The binder covered an exposed β-strand, parts of two helices and the surrounding loops on a clostridial ribosomal protein S18-alanine N-acetyltransferase. The structures and binding effects below were computed rather than measured, so treat them as plausible estimates.

Target sequence: MKKDDSMTEREERRDTDHYIAQDGSFWGVREAVPADLNDLVTLDDITKPVPWGRDAIAGFIGCVPGVFVLYPSNRAGMTLGGPVGFVIARWLGDECEIMSIGVHPQYRRRGLGRMLMETVRRTTLAHGKTSWILEVREYNTPALSLYKSIGFLEVGKRRDYYIDTGEAAILMRGDTTNGDPQ

Starting 74-residue minibinder: MSKKEKELKNFLKGLKERLKDAGFEILKMEVEEVEGSSYSPFIVYAEVRDSDGIYYYLTAFKVGDQILIRYERR

Predicted structure:
């Protein structure tokens, strides 16, 4: 019985993407599991002006795309600590919607947000979807800069969208084929 | 030398230094030019080996003003 190499590669698709930050540190991004929930709730609390809460986050664990967590690792891919970042995404028709993304404040400005986004981009493209969308607070300059740097373009604006501040939401759309073609 | 060629040379020099600092020996490096890309005009693929003799495949490309390096164990 002969094994199909293309089937083997698909069946053995890695659970974890591995990255090297600009400072030489090693990082992993993987799908969240139920054991990550407490860390995710903590990250949600410290990274979001209006936290999602335990039940909402738990509802996305195990979905596809669902929740990804980012954690420090060694060169061999072994974990060195718990998650310091996350992203939550869902399918919205033929597009992927980025619903939430957060990186622990002490770990910002190392490109970790880009690692989370790249994993979602690759996952989205692997499911045959070439478009992704998100909404971001109009005054969230760091997030706007990140999204623009990875090819998102503003396609809409919803005034008075965020209840806590009255901020508009900037609707942005990107092309998931911008990046590594695999 | 064109601006594109100069940019590639600087990218490769920085990448090689980062990989060696991260403990990798570079075995092979290939550059693919990506025409029409909105944020990376080239992708660099590398085969590397760490001090324990473990082999990895690396992919490096620009995301905005930063370099993203993804790697996987061979």

The binder's fourth strand paired with the target's strand, with backbone hydrogen bonds from binder Ile69 and Tyr71 to target Ile20 and His18. Each design was built from the best one so far, the incumbent, and compared with it.

The first design, F11L/V63I/L68D, was predicted to impair binding severely. Binder Leu68, on the fourth strand, had rested against target Tyr19, Met115 and Glu118; binder Val63, on the third, had met target Arg114 and Ile150; and binder Phe11, in the helix, had no steady contact. The variant could not be placed reliably. A carboxylate beside a methionine and a glutamate seemed the likeliest problem, though it was not tested alone.

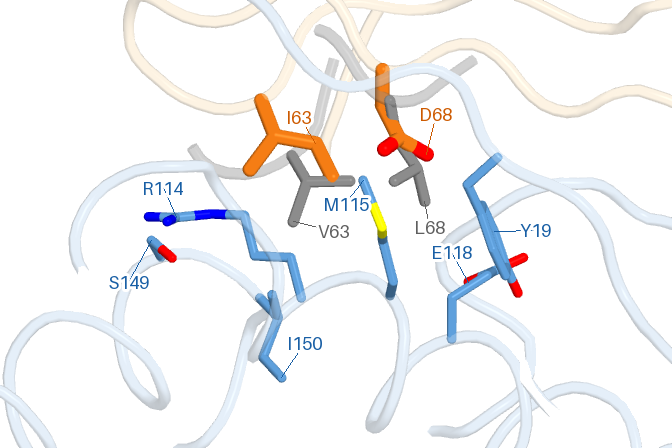
L68D and V63I laid onto the earlier pose, with old side chains gray, new ones orange, and target residues including Tyr19, Arg114 and Glu118 blue. Only one of the repeated predictions is pictured each time, with dashes for its possible hydrogen bonds; the description keeps to bonds found in a majority of the models.

With D50S/I67M/I69D, predicted affinity fell steeply, and no dependable complex emerged. Binder Asp50, on the second strand, had formed a salt bridge with target Arg75, while binder Ile67 had only grazed target Gln22. Binder Ile69 had lain against target Ile20, so the mutations may have cost both an ion pair and the nonpolar cover over the paired strands.

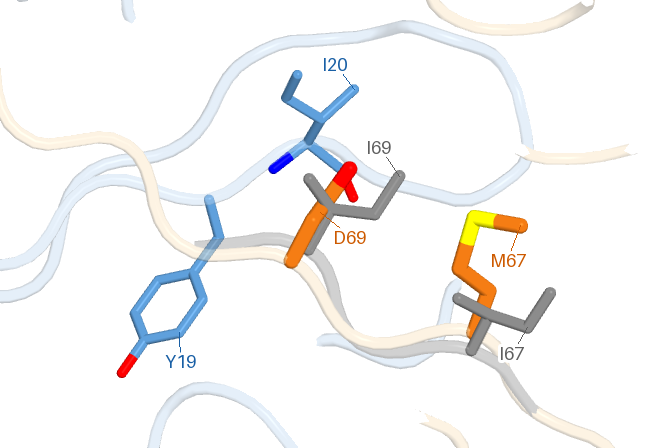
I69D and I67M laid onto the earlier pose beside target Tyr19 and Ile20.

L68Y alone lowered predicted affinity. The tyrosine leaned on target Arg114 and gave up leucine's contacts with Tyr19, Met115 and Glu118, while binder Val63 lost target Ile150. The ring was probably too bulky for the space that leucine filled.

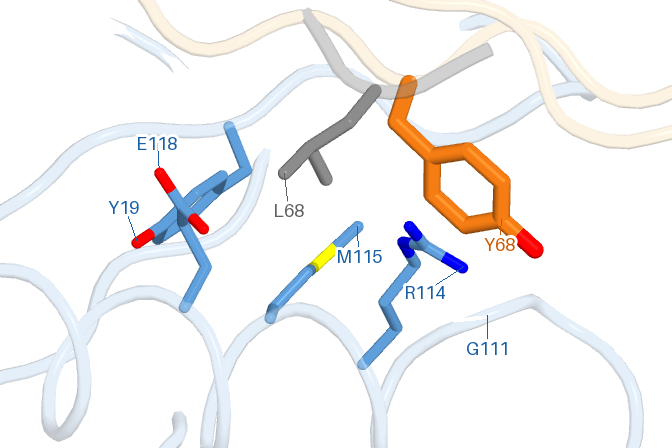
L68Y among target Tyr19, Arg114, Met115 and Glu118.

S51P was predicted to improve binding and became the incumbent. This binder loop position only brushed target Arg75 as either residue, but Arg18 in the binder's helix gained a hydrogen bond to the backbone of target Ile20. Proline restricts backbone motion and may have steadied the loop next to binder Asp50.

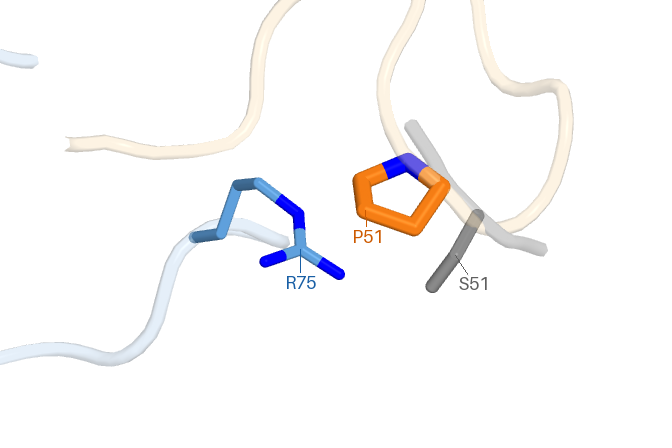
S51P near target Arg75.

G14R/S37R/V63I left predicted affinity essentially unchanged and was not kept. Neither new arginine, in the helix or the loop, held a steady target contact. Binder Ile63 met target Arg114, Ser149 and Ile150 just as valine had, consistent with a conservative exchange of branched side chains.

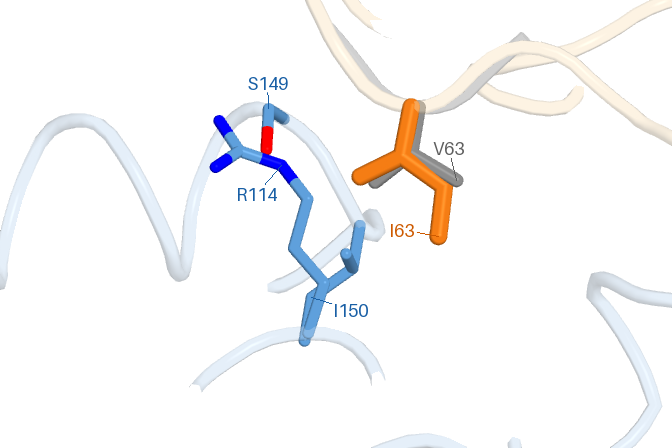
V63I with target Arg114, Ser149 and Ile150.

A large fall in predicted affinity followed G64S/R70K/Y71L, which gave no reliable placement. Binder Gly64, in a loop, had only skimmed target Ser149, but binder Arg70 had contacted target Tyr19 and Arg122 and paired with Asp180. Binder Tyr71 had nestled among target His18, Tyr19, Ile20, Phe26 and Arg75, hydrogen bonding to the Arg75 backbone. Leucine has neither ring nor hydroxyl, making Y71L a reasonable suspect alongside the shortening of binder residue 70.

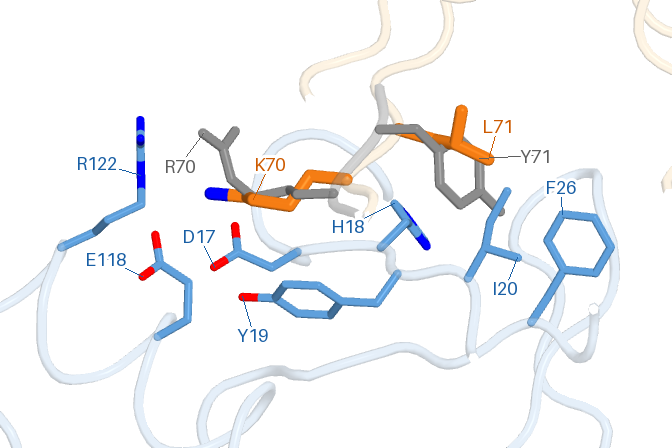
R70K and Y71L with target His18, Tyr19, Ile20, Phe26 and Arg122.

Q66D by itself was predicted to impair binding. On the binder's fourth strand, glutamine had made only glancing contact with target Gly111 and Arg114, whereas aspartate formed a salt bridge with Arg114 and a hydrogen bond to Gln22. Binder Arg18, however, lost its own hydrogen bond to target Gln22. That trade did not clearly explain the decline.

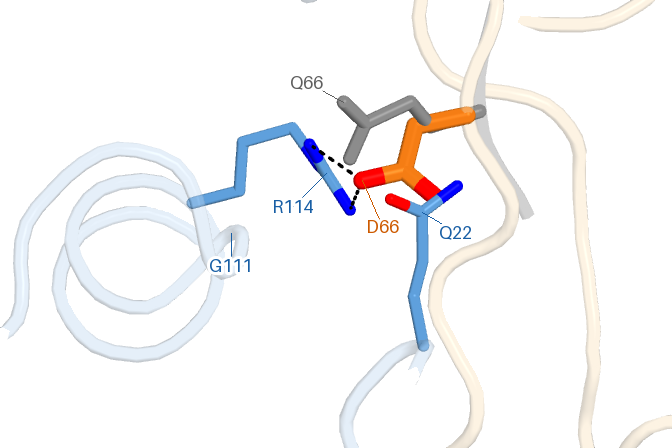
Q66D beside target Gln22, Gly111 and Arg114.

For Y39E/D50L/R70A, predicted affinity dropped sharply. The binder's loop residue Tyr39 had lain against target Ile150, Gly151 and Asn178, and glutamate kept none of those contacts. Binder Leu50 and Ala70 still touched target Arg75 and Tyr19, respectively, but both salt bridges were gone. The binder shifted and its Phe24 lost target Ile20, Phe26 and Arg75, suggesting damage across the interface.

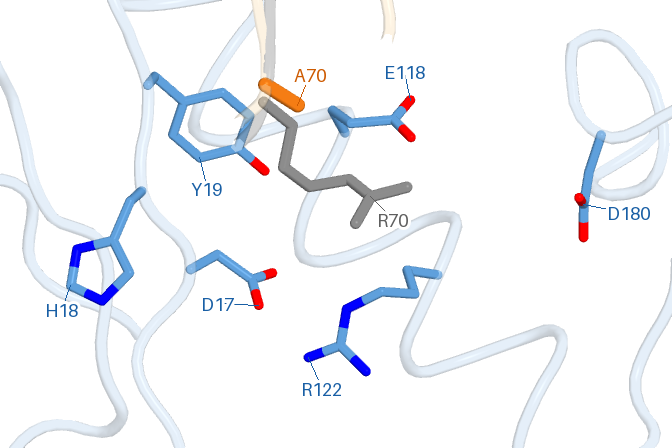
R70A with target Tyr19, Arg122 and Asp180.

R70F, a single mutation, was predicted to impair binding greatly. Phenylalanine retained target Tyr19 and Arg122, added Asp17 and removed a close pairing of positive charges, but could not form the salt bridge with target Asp180. With target Asp17 and Glu118 also nearby, this acidic neighbourhood apparently suited a flexible cation better than a nonpolar ring.

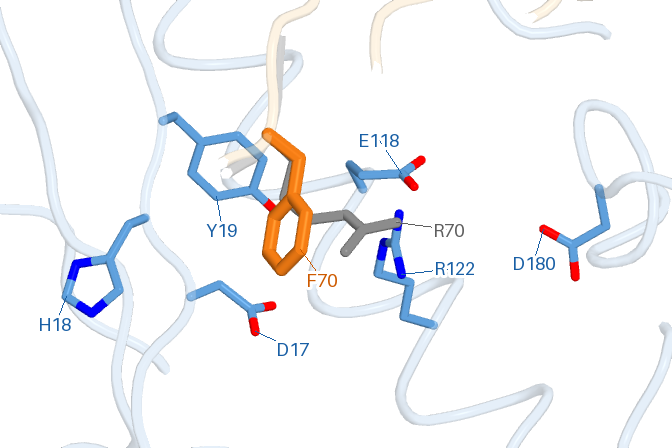
R70F among target Asp17, Tyr19, Glu118, Arg122 and Asp180.

A22S/Y39F/D50P sent predicted affinity far down. Position 22 in the binder's helix stayed marginal, and binder Phe39 preserved the tyrosine's contacts while adding target Gly179. Binder Pro50 touched target Arg75 without a salt bridge. Since proline also tends to disrupt strands, D50P was the most plausible cause, though not an isolated one.

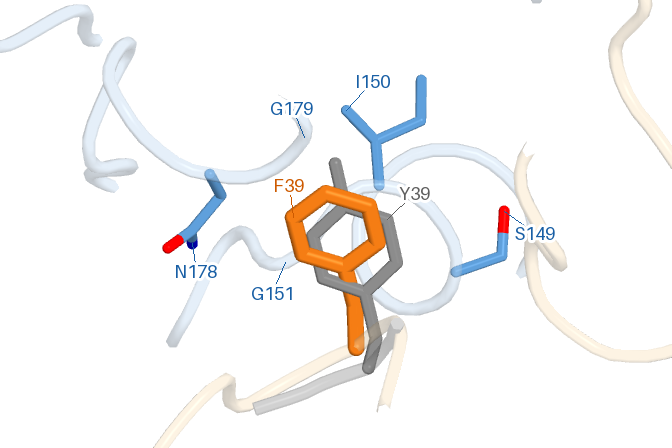
Y39F near target Ile150, Gly151, Asn178 and Gly179.

Y45H/R70K/Y71L was predicted to weaken binding drastically, and its position on the target was uncertain. Binder Tyr45, on the second strand, had scarcely reached target Asp180 and Pro181. The recurrence of R70K/Y71L pointed toward that pair, without separating the loss of arginine from the loss of tyrosine.

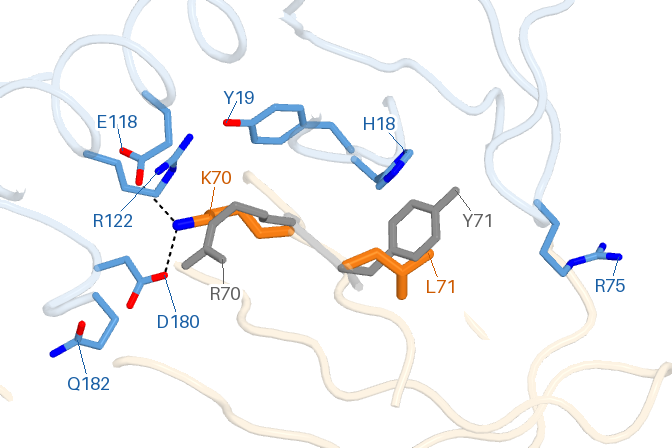
R70K and Y71L with target His18, Tyr19, Arg75 and Asp180.

Predicted affinity fell heavily with D50T/Y56A/R70Y. Binder Thr50 lost target Arg75, and Ala56, on the binder's third strand, lost faint contacts in the same area. Binder Tyr70 hydrogen bonded to target Arg122 but lacked the bridge to Asp180. As the binder shifted, its Asp52 also lost a salt bridge to target Arg75; a new one from binder Glu72 to target Arg122 evidently did not compensate.

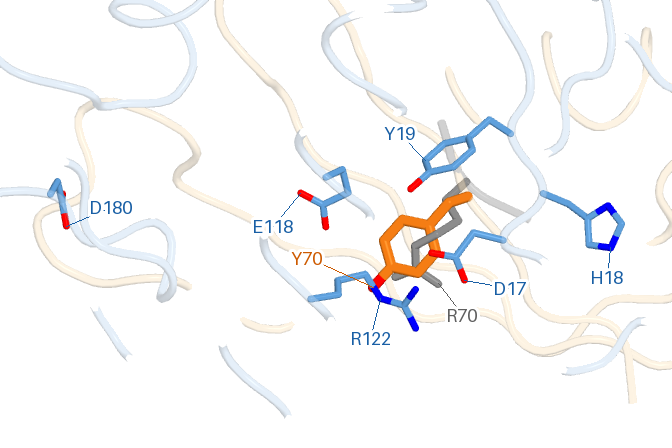
R70Y beside target Tyr19, Glu118, Arg122 and Asp180.

E35K/S37R/Q66D raised predicted affinity, and all three mutations joined S51P in the incumbent. Binder Asp66 again paired with target Arg114. In the binder's loop, Lys35 and Arg37 now lightly touched target Asp180, where Glu35 had made no steady contact and Ser37 had grazed target Asn178. Because Q66D alone had been unfavorable, the gain probably depended on the loop mutations, perhaps through attraction between their positive charges and that target aspartate.

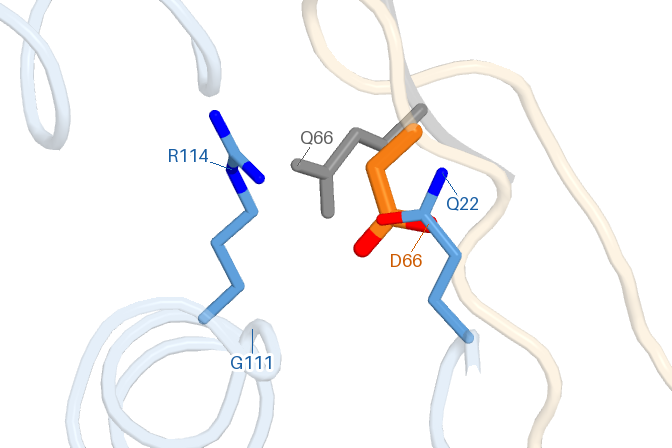
Q66D with target Gln22, Gly111 and Arg114.

S38D/D50N/R70E was predicted to impair binding severely and yielded no trustworthy complex. Binder Ser38 had been a peripheral loop residue near target Asn178. D50N removed the charge that paired with target Arg75, while R70E put an acid where arginine had contacted target Asp17, Tyr19 and Arg122. Either charge change could have contributed.

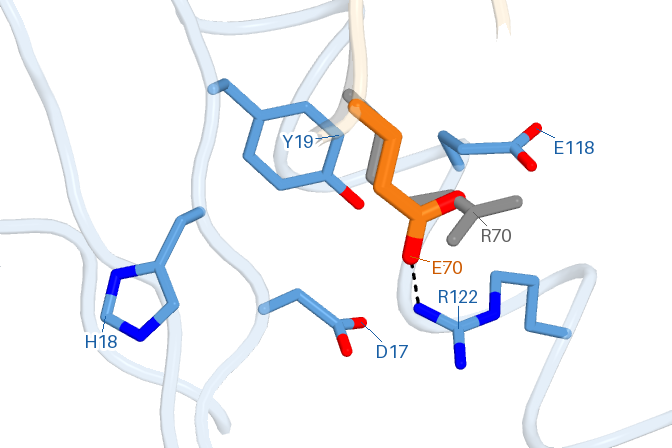
R70E near target Asp17, Tyr19, Glu118 and Arg122.

After R37L/V63I/D65H, predicted affinity was much lower. Binder Leu37 grazed target Asn178 instead of Asp180, binder Ile63 kept target Ser149 but not Arg114, and the new loop histidine just reached target Gln22. The binder moved, breaking its Arg18 hydrogen bond to target Ile20 and its Asp52 bridge to target Arg75. Losing the loop's arginine may have mattered, but the contacts identified no single cause.

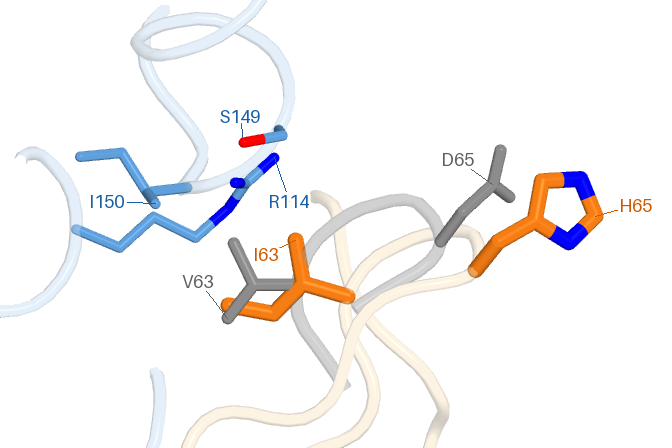
V63I and D65H with target Arg114, Ser149 and Ile150.

F11L/I43E/V63I was predicted to improve binding and was carried forward. Binder positions 11, in the helix, and 43, on the second strand, had no steady target contact before or after. Binder Ile63 kept valine's contacts and added target Ile150 and a backbone hydrogen bond to target Arg114, which binder Leu68 now touched too. The extra carbon may have given a snugger fit, but V63I had also appeared in neutral and much poorer designs, so any benefit seemed to depend on context.

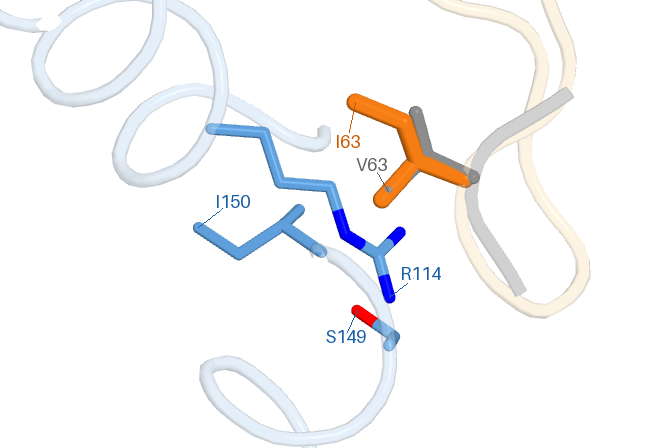
V63I beside target Arg114, Ser149 and Ile150.

With I63R, predicted affinity plunged. The arginine kept target Ile150 but lost Ser149 and Arg114, including the hydrogen bond, and came close to target Arg121. Repulsion and the loss of a compact nonpolar fit were the likely reasons.

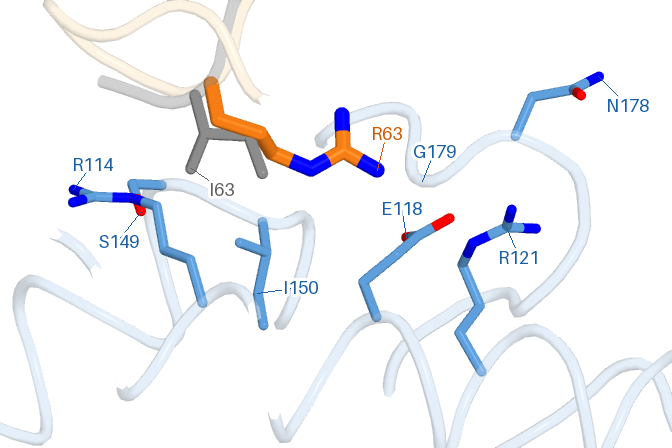
I63R among target Arg114, Arg121, Ser149 and Ile150.

The best design overall was therefore F11L/E35K/S37R/I43E/S51P/V63I/Q66D, with a confidently modelled interface and far better predicted binding than the start.

Final sequence: MSKKEKELKNLLKGLKERLKDAGFEILKMEVEEVKGRSYSPFEVYAEVRDPDGIYYYLTAFKIGDDILIRYERR

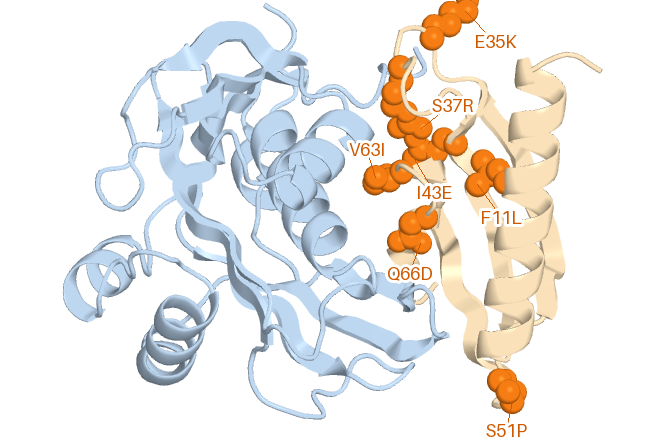
The whole final complex, with the target pale blue, the binder pale orange and side chains changed from the start as orange spheres.

Taken together, the predictions favored a binder strand paired with target His18 through Ile20. That strand carried Leu68 against target Tyr19 and Met115, Ile69 against target Ile20, Arg70 beside target Asp17 and Tyr19, and Tyr71 reaching target Phe26 and Arg75. Single mutations supported leucine at 68 and arginine at 70 most directly, although the arginine's bridge to target Asp180 did not persist in later incumbents.

Around that strand, the favored binder offered acids, Asp50 and Asp52, to target Arg75, with binder Phe24 alongside and binder Arg18 bonded to the target's backbone. Its aromatic Tyr39 and a branched nonpolar residue at 63 covered target Ile150. Binder Asp66, paired with target Arg114, was favored only together with positive residues at binder positions 35 and 37. The predictions argued against tyrosine at binder position 68, phenylalanine at 70 and arginine at 63. Less directly, from combined mutations, they also disfavored acids at binder positions 68 to 70 and replacing binder Asp50 or Tyr71.